Mutations in a nanobody modelled against a Methanococcus maripaludis protein

The target is the dinitrogenase iron-molybdenum cofactor biosynthesis domain-containing protein of Methanococcus maripaludis.

Target sequence: MKIAVPVFENKICEHFGKTALFLIFELDENYQVVNILRVQNTPCDGNGGGSPAEKLLLENPDVIIYNTMGEKRIETLKDRVKLYHTKTQDIKSALKECIDDTLKTNNK

Starting nanobody binder, numbered sequentially along its chain: QLQLVESGGGLVQAGGSLRLSCTASGSVSPEGWFRQGPGKEREFVAVIFNEVELEYYVDSVKGRFTISRDNAKNTLYLQMNSLKSEDTAVYYCAAFPNKGKSLNYWGKGTRVTVSS

Predicted structure:
């Protein structure tokens, strides 16, 4: 399982489109981290260049965690990858929330 | 030439301490520690990403292990305190360059054995 996290200064990057660094946490069958991947990106304003999401999707993440994201980008991504909306900016808490949500979904 | 070289492993009693070091000889910066116990898959231990001021630890070592980095020496450290027998493993240093080049670099490992 691959969970992608947009990062800024030890926190979830507030605006997905402004993300310069993604960390991808690879988890095993027991939801333990077994690898971490870095995806660096040049942020864009959504009109003239590459998109942070397109670089990230090349790595085939199972889930993208976000704090805020534009409606157009949500509509583009929601059918291509699971989006996990978090209200926290703490990376460790967001990962735990996302894992716990996955466990609840699999149990139902 | 890209090499990651771990050192500081050894035999230690439970409750003891060890400090692991990892030095890189190339342009890559070591950023994380993984370990592999006998008959187990490699597991994450700790990572430090200085550009975003992130330190992250696996829960089983939180409060006992401290990752740190000396950028001037291009050296990564792992201070391991209150060692337990389950910490017995080969410890690997890792670097995580940008995706789309060489994915990750791994050291040869240093063996840590914790006796009860």
């Amino acid at each position: 399982m691959k969970i992608a996290v947009p990062v800024f200064e030890n926190k979830i990057c507030e605006h997905f489109g402004k993300t310069a660094l993604f960390l991808i946490f690879e988890l095993d069958e027991n939801y333990q981290v077994v690898n971490i991947l870095r995806v660096q990106n040049t942020p864009c304003d959504g009109n003239g260049g590459g998109s942070p999401a397109e670089k990230l999707l090349l790595e085939n993440p199972d889930v993208i965690i976000y704090n805020t994201m534009g409606e157009k980008r949500i509509e583009t991504l929601k059918d291509r990858v699971k989006l996990y909306h978090t209200k926290t900016q703490d990376i460790k808490s967001a990962l735990k929330e996302c894992i716990d949500d996955t466990l609840k979904t699999n149990n139902k | 030439q890209l090499q990651l070289v771990e050192s500081g492993g050894g035999l230690v009693q439970a409750g003891g301490s060890l400090r692991l070091s990892c030095t890189a000889s190339g342009s890559v910066s070591p950023e994380g520690w993984f370990r592999q116990g006998p008959g187990k898959e490699r597991e994450f231990v700790a990572v430090i990403f200085n550009e975003v001021e992130l330190e992250y630890y696996v829960d089983s070592v939180k409060g006992r292990f401290t990752i740190s980095r000396d950028n001037a020496k291009n050296t990564l450290y792992l201070q391991m305190n209150s060692l337990k027998s389950e910490d017995t493993a080969v410890y690997y240093c890792a670097a995580f360059p940008n995706k789309g080049k060489s994915l990750n670099y791994w050291g040869k490992g240093t063996r840590v054995t914790v006796s009860s």

All structures and outcomes described here are computed predictions rather than measurements, and real binding may differ.

The first mutant has threonine in place of binder Glu53 and histidine in place of Leu54, and it ranks worse than the starting design, which remains the template for further mutation. In the template, Glu53 hydrogen-bonds through its backbone to target Asn10, and Leu54 lies against target Asn10 and Ile91. The mutant cannot be placed reliably on the target. Polar histidine may be a poor partner for target Ile91, but the two mutations cannot be judged separately.

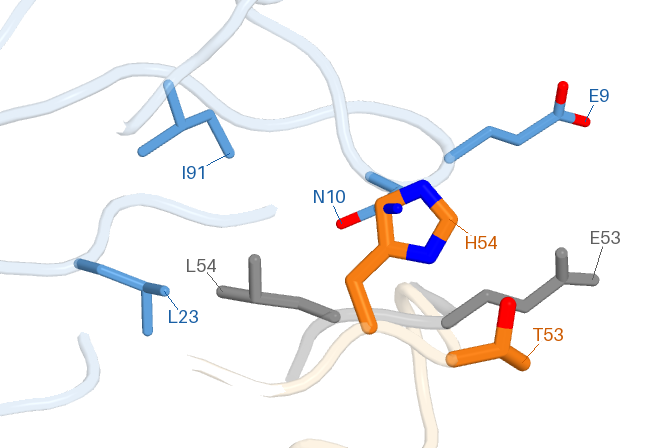
Thr53 and His54, laid onto the template's pose, near target Glu9, Asn10, Leu23 and Ile91, with old side chains gray, new ones orange and target residues blue. The close-ups each come from a single predicted structure, whose polar contacts are dashed; the text follows the consensus of the predictions, so the two can differ.

With tyrosine in place of Phe49 and valine in place of Tyr56, the binder ranks far worse. Phe49 ordinarily rests on target Leu23, Ile36 and Arg38, while Tyr56 covers target Phe25, Lys92 and Leu95. No dependable arrangement emerges for the mutant. Adding a hydroxyl at one largely hydrophobic site and removing a ring from another could each be costly.

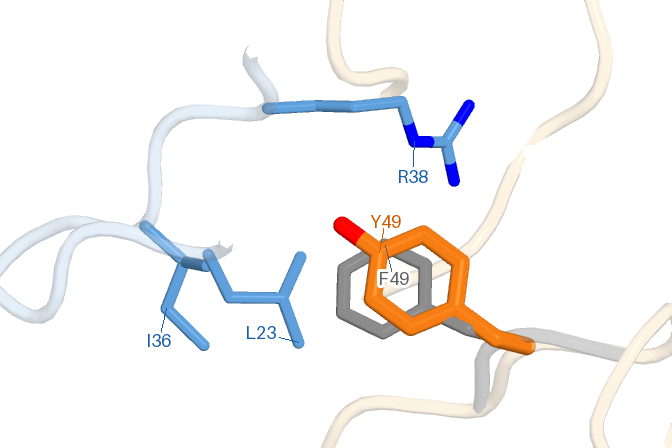
Tyrosine in place of Phe49, laid onto the template's pose, with target Leu23, Ile36 and Arg38.

Histidine in place of Leu54, paired with aspartate in place of Tyr56, also ranks far worse. The binder's position is again uncertain. Both original side chains meet hydrophobic parts of the target, and a short, charged aspartate is probably ill suited to the surface of target Phe25 and Leu95.

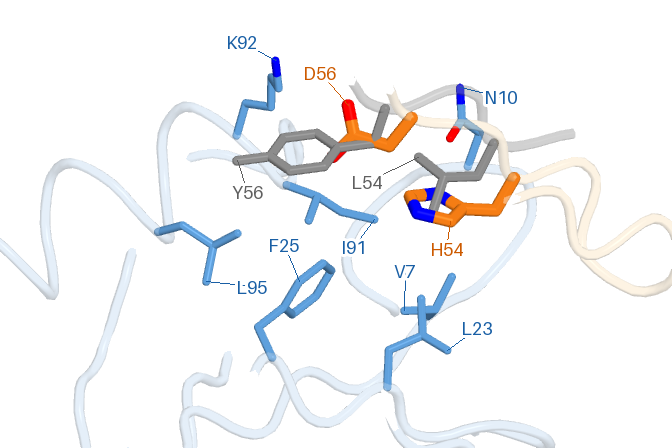
His54 and Asp56 with target Asn10, Phe25, Ile91, Lys92 and Leu95.

A mutant carrying threonine in place of Glu53 and tryptophan in place of Tyr56 ranks about the same as the template and is not kept. Thr53 only grazes target Glu9 and Asn10, without the former hydrogen bond. Trp56 stays on target Phe25 and Lys92 and exchanges target Leu95 for Val33 and Ile36. Another aromatic ring thus seems acceptable at 56, and the tolerance of Thr53 points to His54 as the likelier problem in the first mutant.

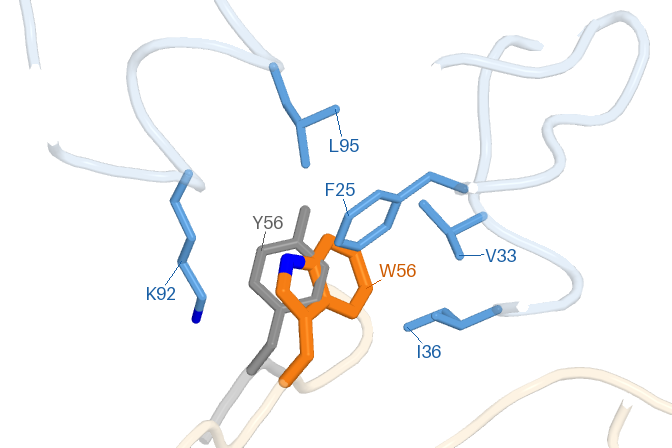
Tryptophan in place of Tyr56 among target Phe25, Val33, Ile36, Lys92 and Leu95.

Alanine in place of Asn98 and threonine in place of Lys101 give a mutant that ranks better and becomes the template. Ala98 gives up a contact with target Gln40. Whereas Lys101 has no stable partner, Thr101 lies against target Arg38 and Glu59, pairing backbone to backbone with the arginine and hydrogen-bonding to the glutamate. The binder shifts, and the backbone of its Glu55 gains a hydrogen bond to target Lys92. The new pairing with a target strand plausibly explains the gain, although neither mutation is tested alone.

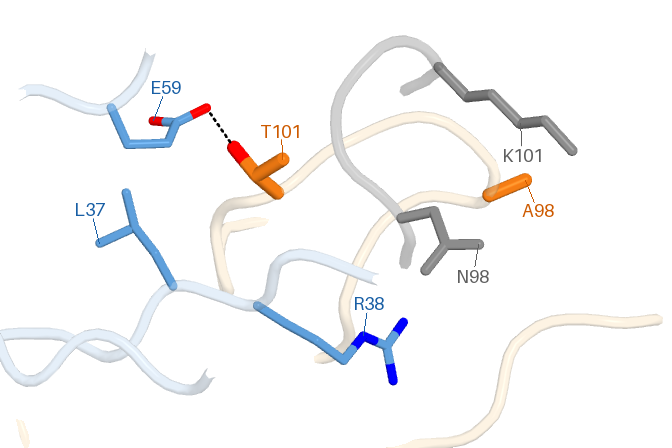
Thr101 and Ala98 with target Leu37, Arg38 and Glu59, the old binder laid onto the new pose.

The next mutant, with phenylalanine in place of Val47 and glutamine in place of Phe96, ranks worse. Phe47 meets target Ile36 just as valine does, but Gln96 only brushes target Ile36, Leu37 and Arg38, on which the original ring rests. Hydrogen bonds from binder Asp59 to target Gln32 and from binder Ser102 to target Asn35 also disappear. Looser packing at 96 or extra bulk at 47 could be responsible.

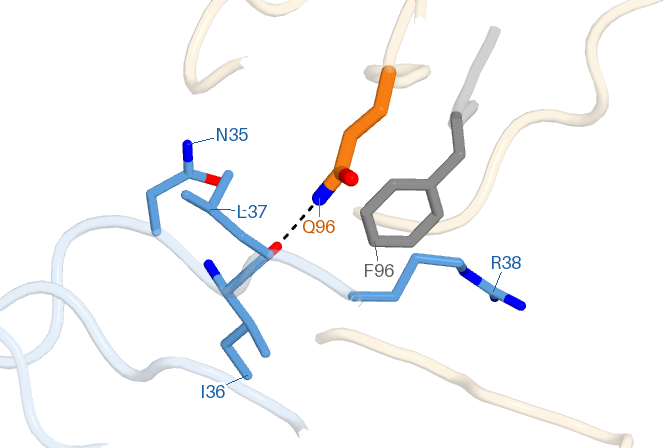
Glutamine in place of Phe96 beside target Asn35, Ile36, Leu37 and Arg38.

Putting alanine in place of Ser29 and phenylalanine in place of Leu54 leaves the ranking essentially unchanged, and the template stands. Position 29 has no lasting contact in either form. Phe54 keeps target Ile91 and Lys92 and extends to target Leu23 and Phe25. Binder Phe96 and Leu103 meanwhile lose their packing and backbone bond, respectively, with target Ile36, which may offset the wider coverage.

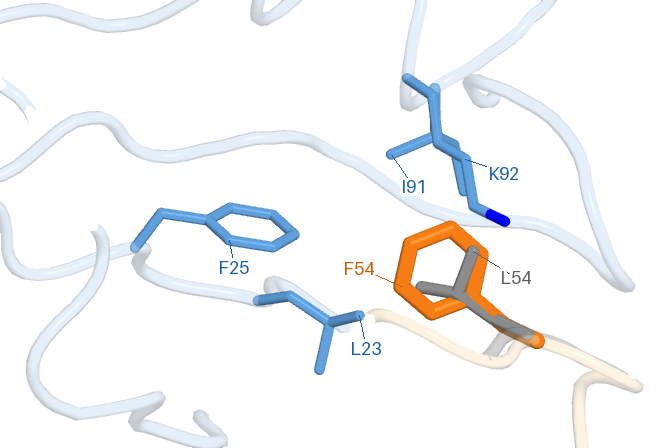
Phenylalanine in place of Leu54 with target Leu23, Phe25, Ile91 and Lys92.

With asparagine in place of Tyr56 and methionine in place of Leu103, the design ranks worse. Asn56 hydrogen-bonds to the backbone of target Val33, replacing the ring's packing against target Phe25 and Val33. Met103 loses the backbone pairing of Leu103 with target Ile36, and the binder moves, drawing its Val47 and Phe49 off target Ile36 and Leu23, respectively. The new polar contact apparently does not repay these losses.

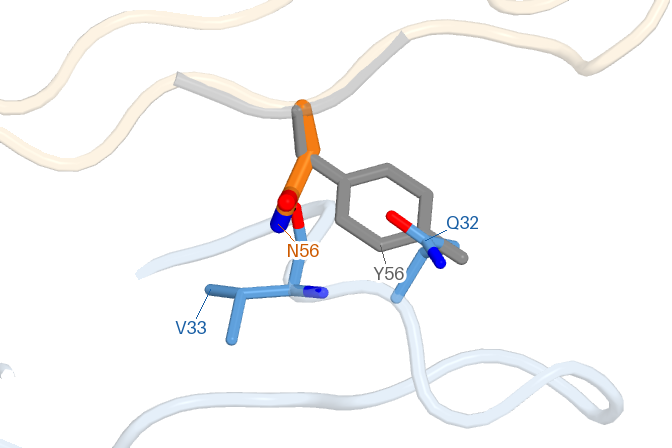
Asparagine in place of Tyr56 near target Gln32 and Val33, the old binder laid onto the new pose.

Methionine in place of Glu51 together with glutamate in place of Phe96 ranks worse. Met51 abandons a salt bridge with target Arg38. Glu96 forms its own with that arginine but lacks the ring's contacts with target Ile36 and Leu37. The mutant in effect relocates a charge pair while sacrificing hydrophobic packing, probably a poor exchange.

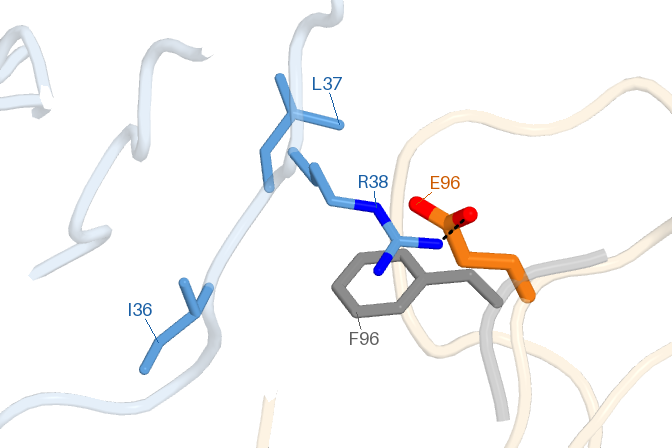
Glutamate in place of Phe96 with target Ile36, Leu37 and Arg38.

A mutant with methionine in place of Glu31 and valine in place of Phe49 ranks far worse. In the template, Glu31 forms a salt bridge with target Arg38, and Phe49 sits on target Leu23 and Ile36. The mutant has no well-defined placement, so the effect of removing the charge cannot be separated from that of shrinking the side chain.

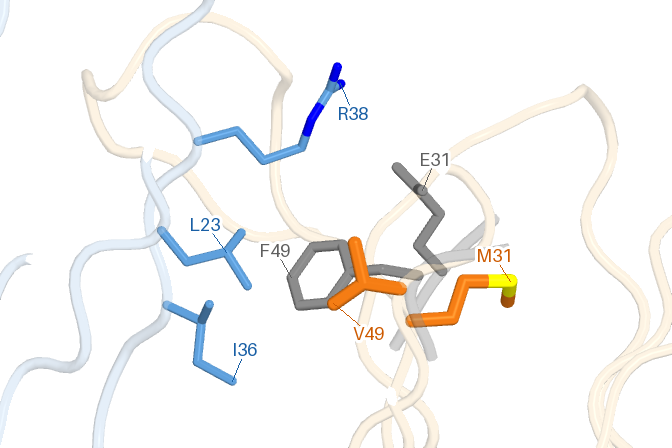
Val49 and Met31 with target Leu23, Ile36 and Arg38.

Given histidine in place of Val52 and arginine in place of Thr101, the binder ranks worse. In a shifted pose, His52 touches target Leu21 but loses valine's contacts with target Val7 and Glu9 and its backbone pairing with target Asn10. Arg101 still reaches target Glu59, yet no longer pairs with target Arg38 and brings its positive charge near target Lys2. Both the broken backbone bonds and the repulsion may contribute.

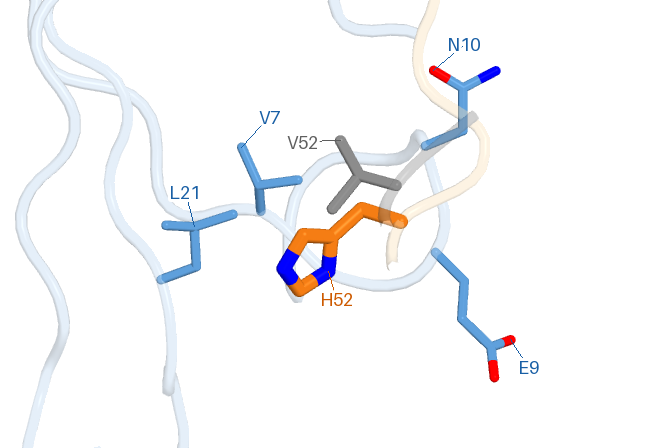
Histidine in place of Val52 with target Val7, Glu9, Asn10 and Leu21.

Isoleucine in place of Val52, combined with phenylalanine in place of Leu54, ranks better, and both mutations enter the template. Ile52 preserves the backbone bond to target Asn10 and the contact with target Glu9, while trading target Val7 for Leu21. Phe54 again spreads onto target Leu23 and Phe25, and binder Tyr56 gains target Lys92 and Leu95. Since Phe54 brings no gain alongside Ala29, the benefit likely comes from Ile52 or from the combination.

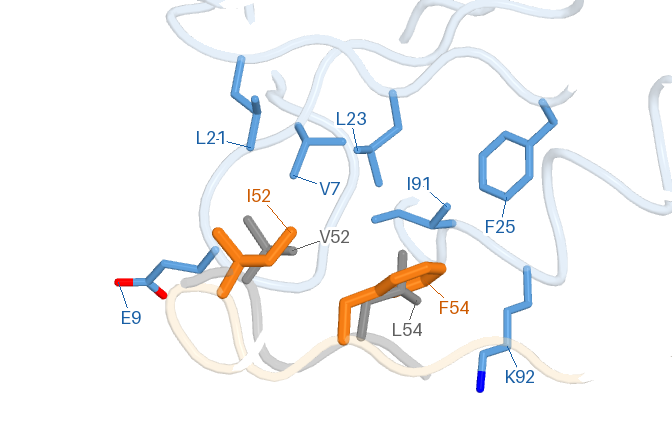
Ile52 and Phe54 with target Val7, Glu9, Leu21, Leu23, Phe25, Ile91 and Lys92.

Histidine in place of both Ile52 and Leu103 yields a mutant that ranks worse. His52 once more touches only target Leu21 and lacks the backbone bond to target Asn10, while His103 loses leucine's faint contact with target Asn35 and Ile36. The binder shifts, and its Phe54 and Glu55 let go of target Lys92. The recurrence suggests that histidine at 52 is incompatible with the backbone pairing.

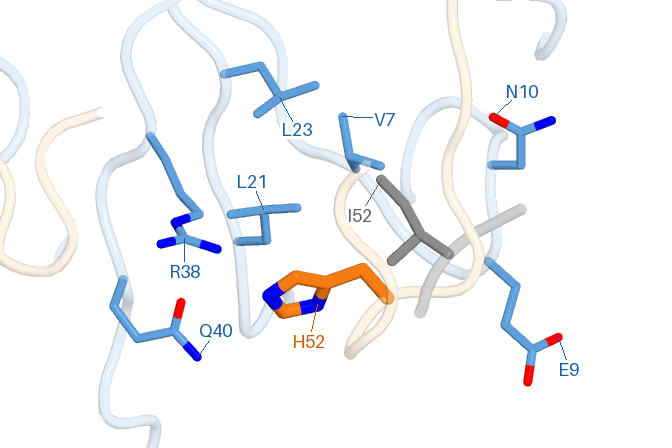
Histidine in place of Ile52 near target Val7, Glu9, Asn10 and Leu21.

With tryptophan in place of Phe54 and glutamine in place of Phe96, the mutant ranks about level with the template and is set aside. Trp54 keeps all of phenylalanine's partners and adds target Asn10 and Ile36, but binder Tyr56 loses target Phe25 and Leu95. Gln96 exchanges packing against target Leu37 and Arg38 for a hydrogen bond to that arginine's backbone. Gains and losses may cancel, or Gln96 may cost little, which would implicate Phe47 in the earlier glutamine mutant.

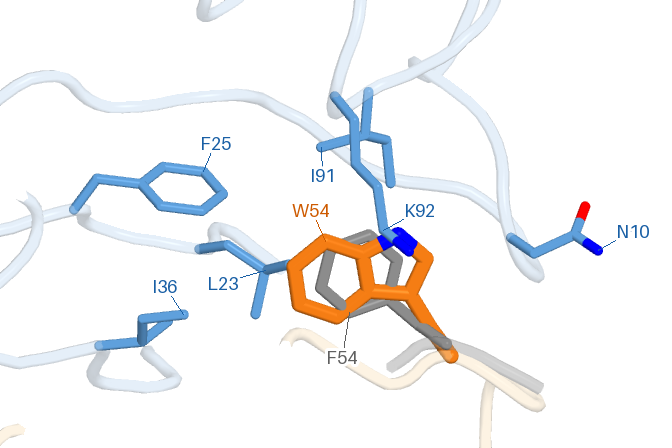
Tryptophan in place of Phe54 with target Asn10, Leu23, Phe25, Ile36, Ile91 and Lys92.

The mutant with threonine in place of both Ile52 and Glu53 ranks worse. Thr52 contacts target Val7 and Glu9 but loses target Leu21 and the backbone bond to target Asn10, whereas position 53 remains marginal. Threonine is branched like valine and isoleucine, so hydrophobicity, as well as shape, appears to matter at 52.

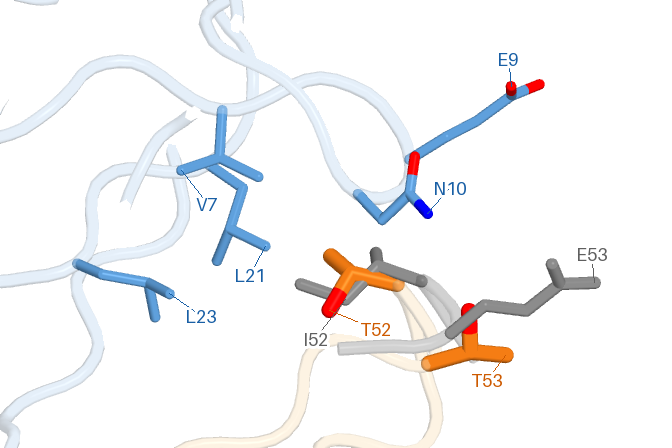
Thr52 and Thr53 with target Val7, Glu9, Asn10, Leu21 and Leu23.

Threonine in place of Val47 and isoleucine in place of Leu103 produce a design that ranks worse. Thr47 still meets target Ile36, now bringing a hydroxyl to that nonpolar neighbour, and Ile103 loses leucine's light contact with target Asn35 and Ile36. Binder Thr101 no longer hydrogen-bonds to target Arg38 or Glu59, nor binder Ser102 to target Asn35. A loosening of this binder loop may account for the decline.

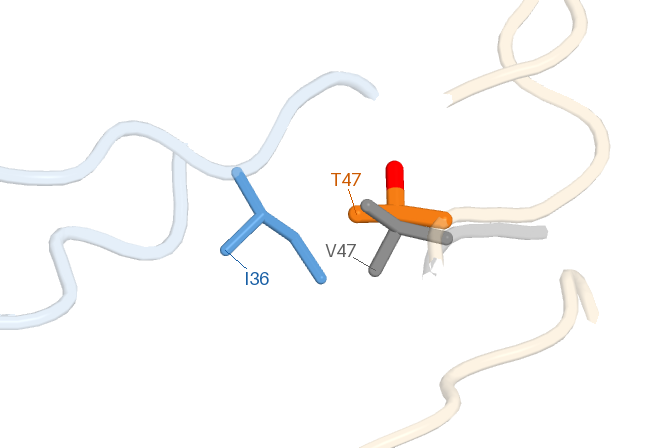
Threonine in place of Val47 beside target Ile36.

Carrying isoleucine in place of Phe49 and glycine in place of Glu53, the binder ranks better, and both mutations are kept. Ile49 retains target Leu23 but leaves target Ile36 and Arg38, and Gly53, like glutamate, only skims target Asn10. These contacts alone do not explain the gain. Elsewhere, binder Glu51 hydrogen-bonds to target Gln40, binder Ile52 moves from target Leu21 to Val7, and binder Leu103 recovers its backbone pairing with target Ile36. The smaller residues may let the interface settle more favorably.

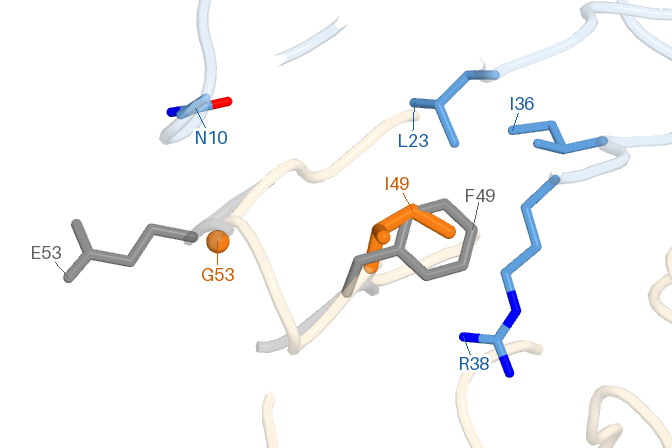
Ile49 and Gly53 with target Asn10, Leu23, Ile36 and Arg38.

This last mutant is the best design overall, carrying Ile49, Ile52, Gly53, Phe54, Ala98 and Thr101. It ranks far better than the starting design, and its interface is predicted with moderate confidence.

Final sequence: QLQLVESGGGLVQAGGSLRLSCTASGSVSPEGWFRQGPGKEREFVAVIINEIGFEYYVDSVKGRFTISRDNAKNTLYLQMNSLKSEDTAVYYCAAFPAKGTSLNYWGKGTRVTVSS

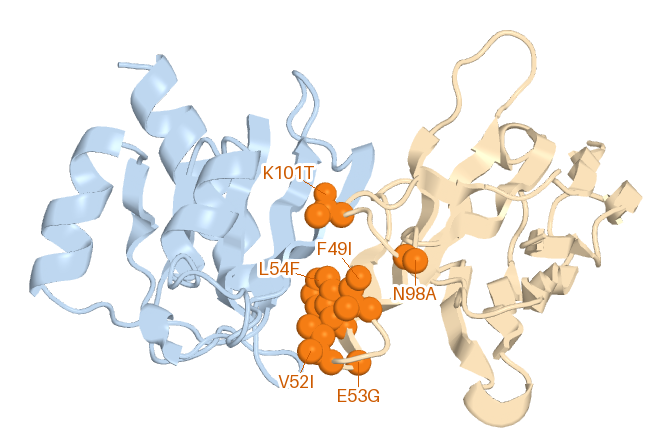
The final complex, with the target pale blue, the binder pale orange and the side chains that differ from the start as orange spheres.

Against this target, the predictions favor hydrophobic packing bordered by backbone hydrogen bonds. The preferred binder has branched, nonpolar side chains at 47, 49 and 52: valine on target Ile36, isoleucine on target Leu23, and isoleucine beside target Val7 and Glu9. A large hydrophobic residue at 54 and an aromatic one at 56 cover the patch around target Phe25, Ile91, Lys92 and Leu95. Binder Phe44 rests on target Val33 and Val34, and binder Phe96 on target Leu37 and Arg38. The backbones of binder Ile52, Thr101 and Leu103 pair with target Asn10, Arg38 and Ile36, respectively, and binder Glu31 supplies a salt bridge to target Arg38, while position 53 appears to need no side chain. Although every mutation is judged as one of a pair, the predictions argue against histidine at 52 or 54, threonine at 47 or 52, small side chains at 56, arginine at 101, and replacing Leu103 or the glutamates at 31 and 51.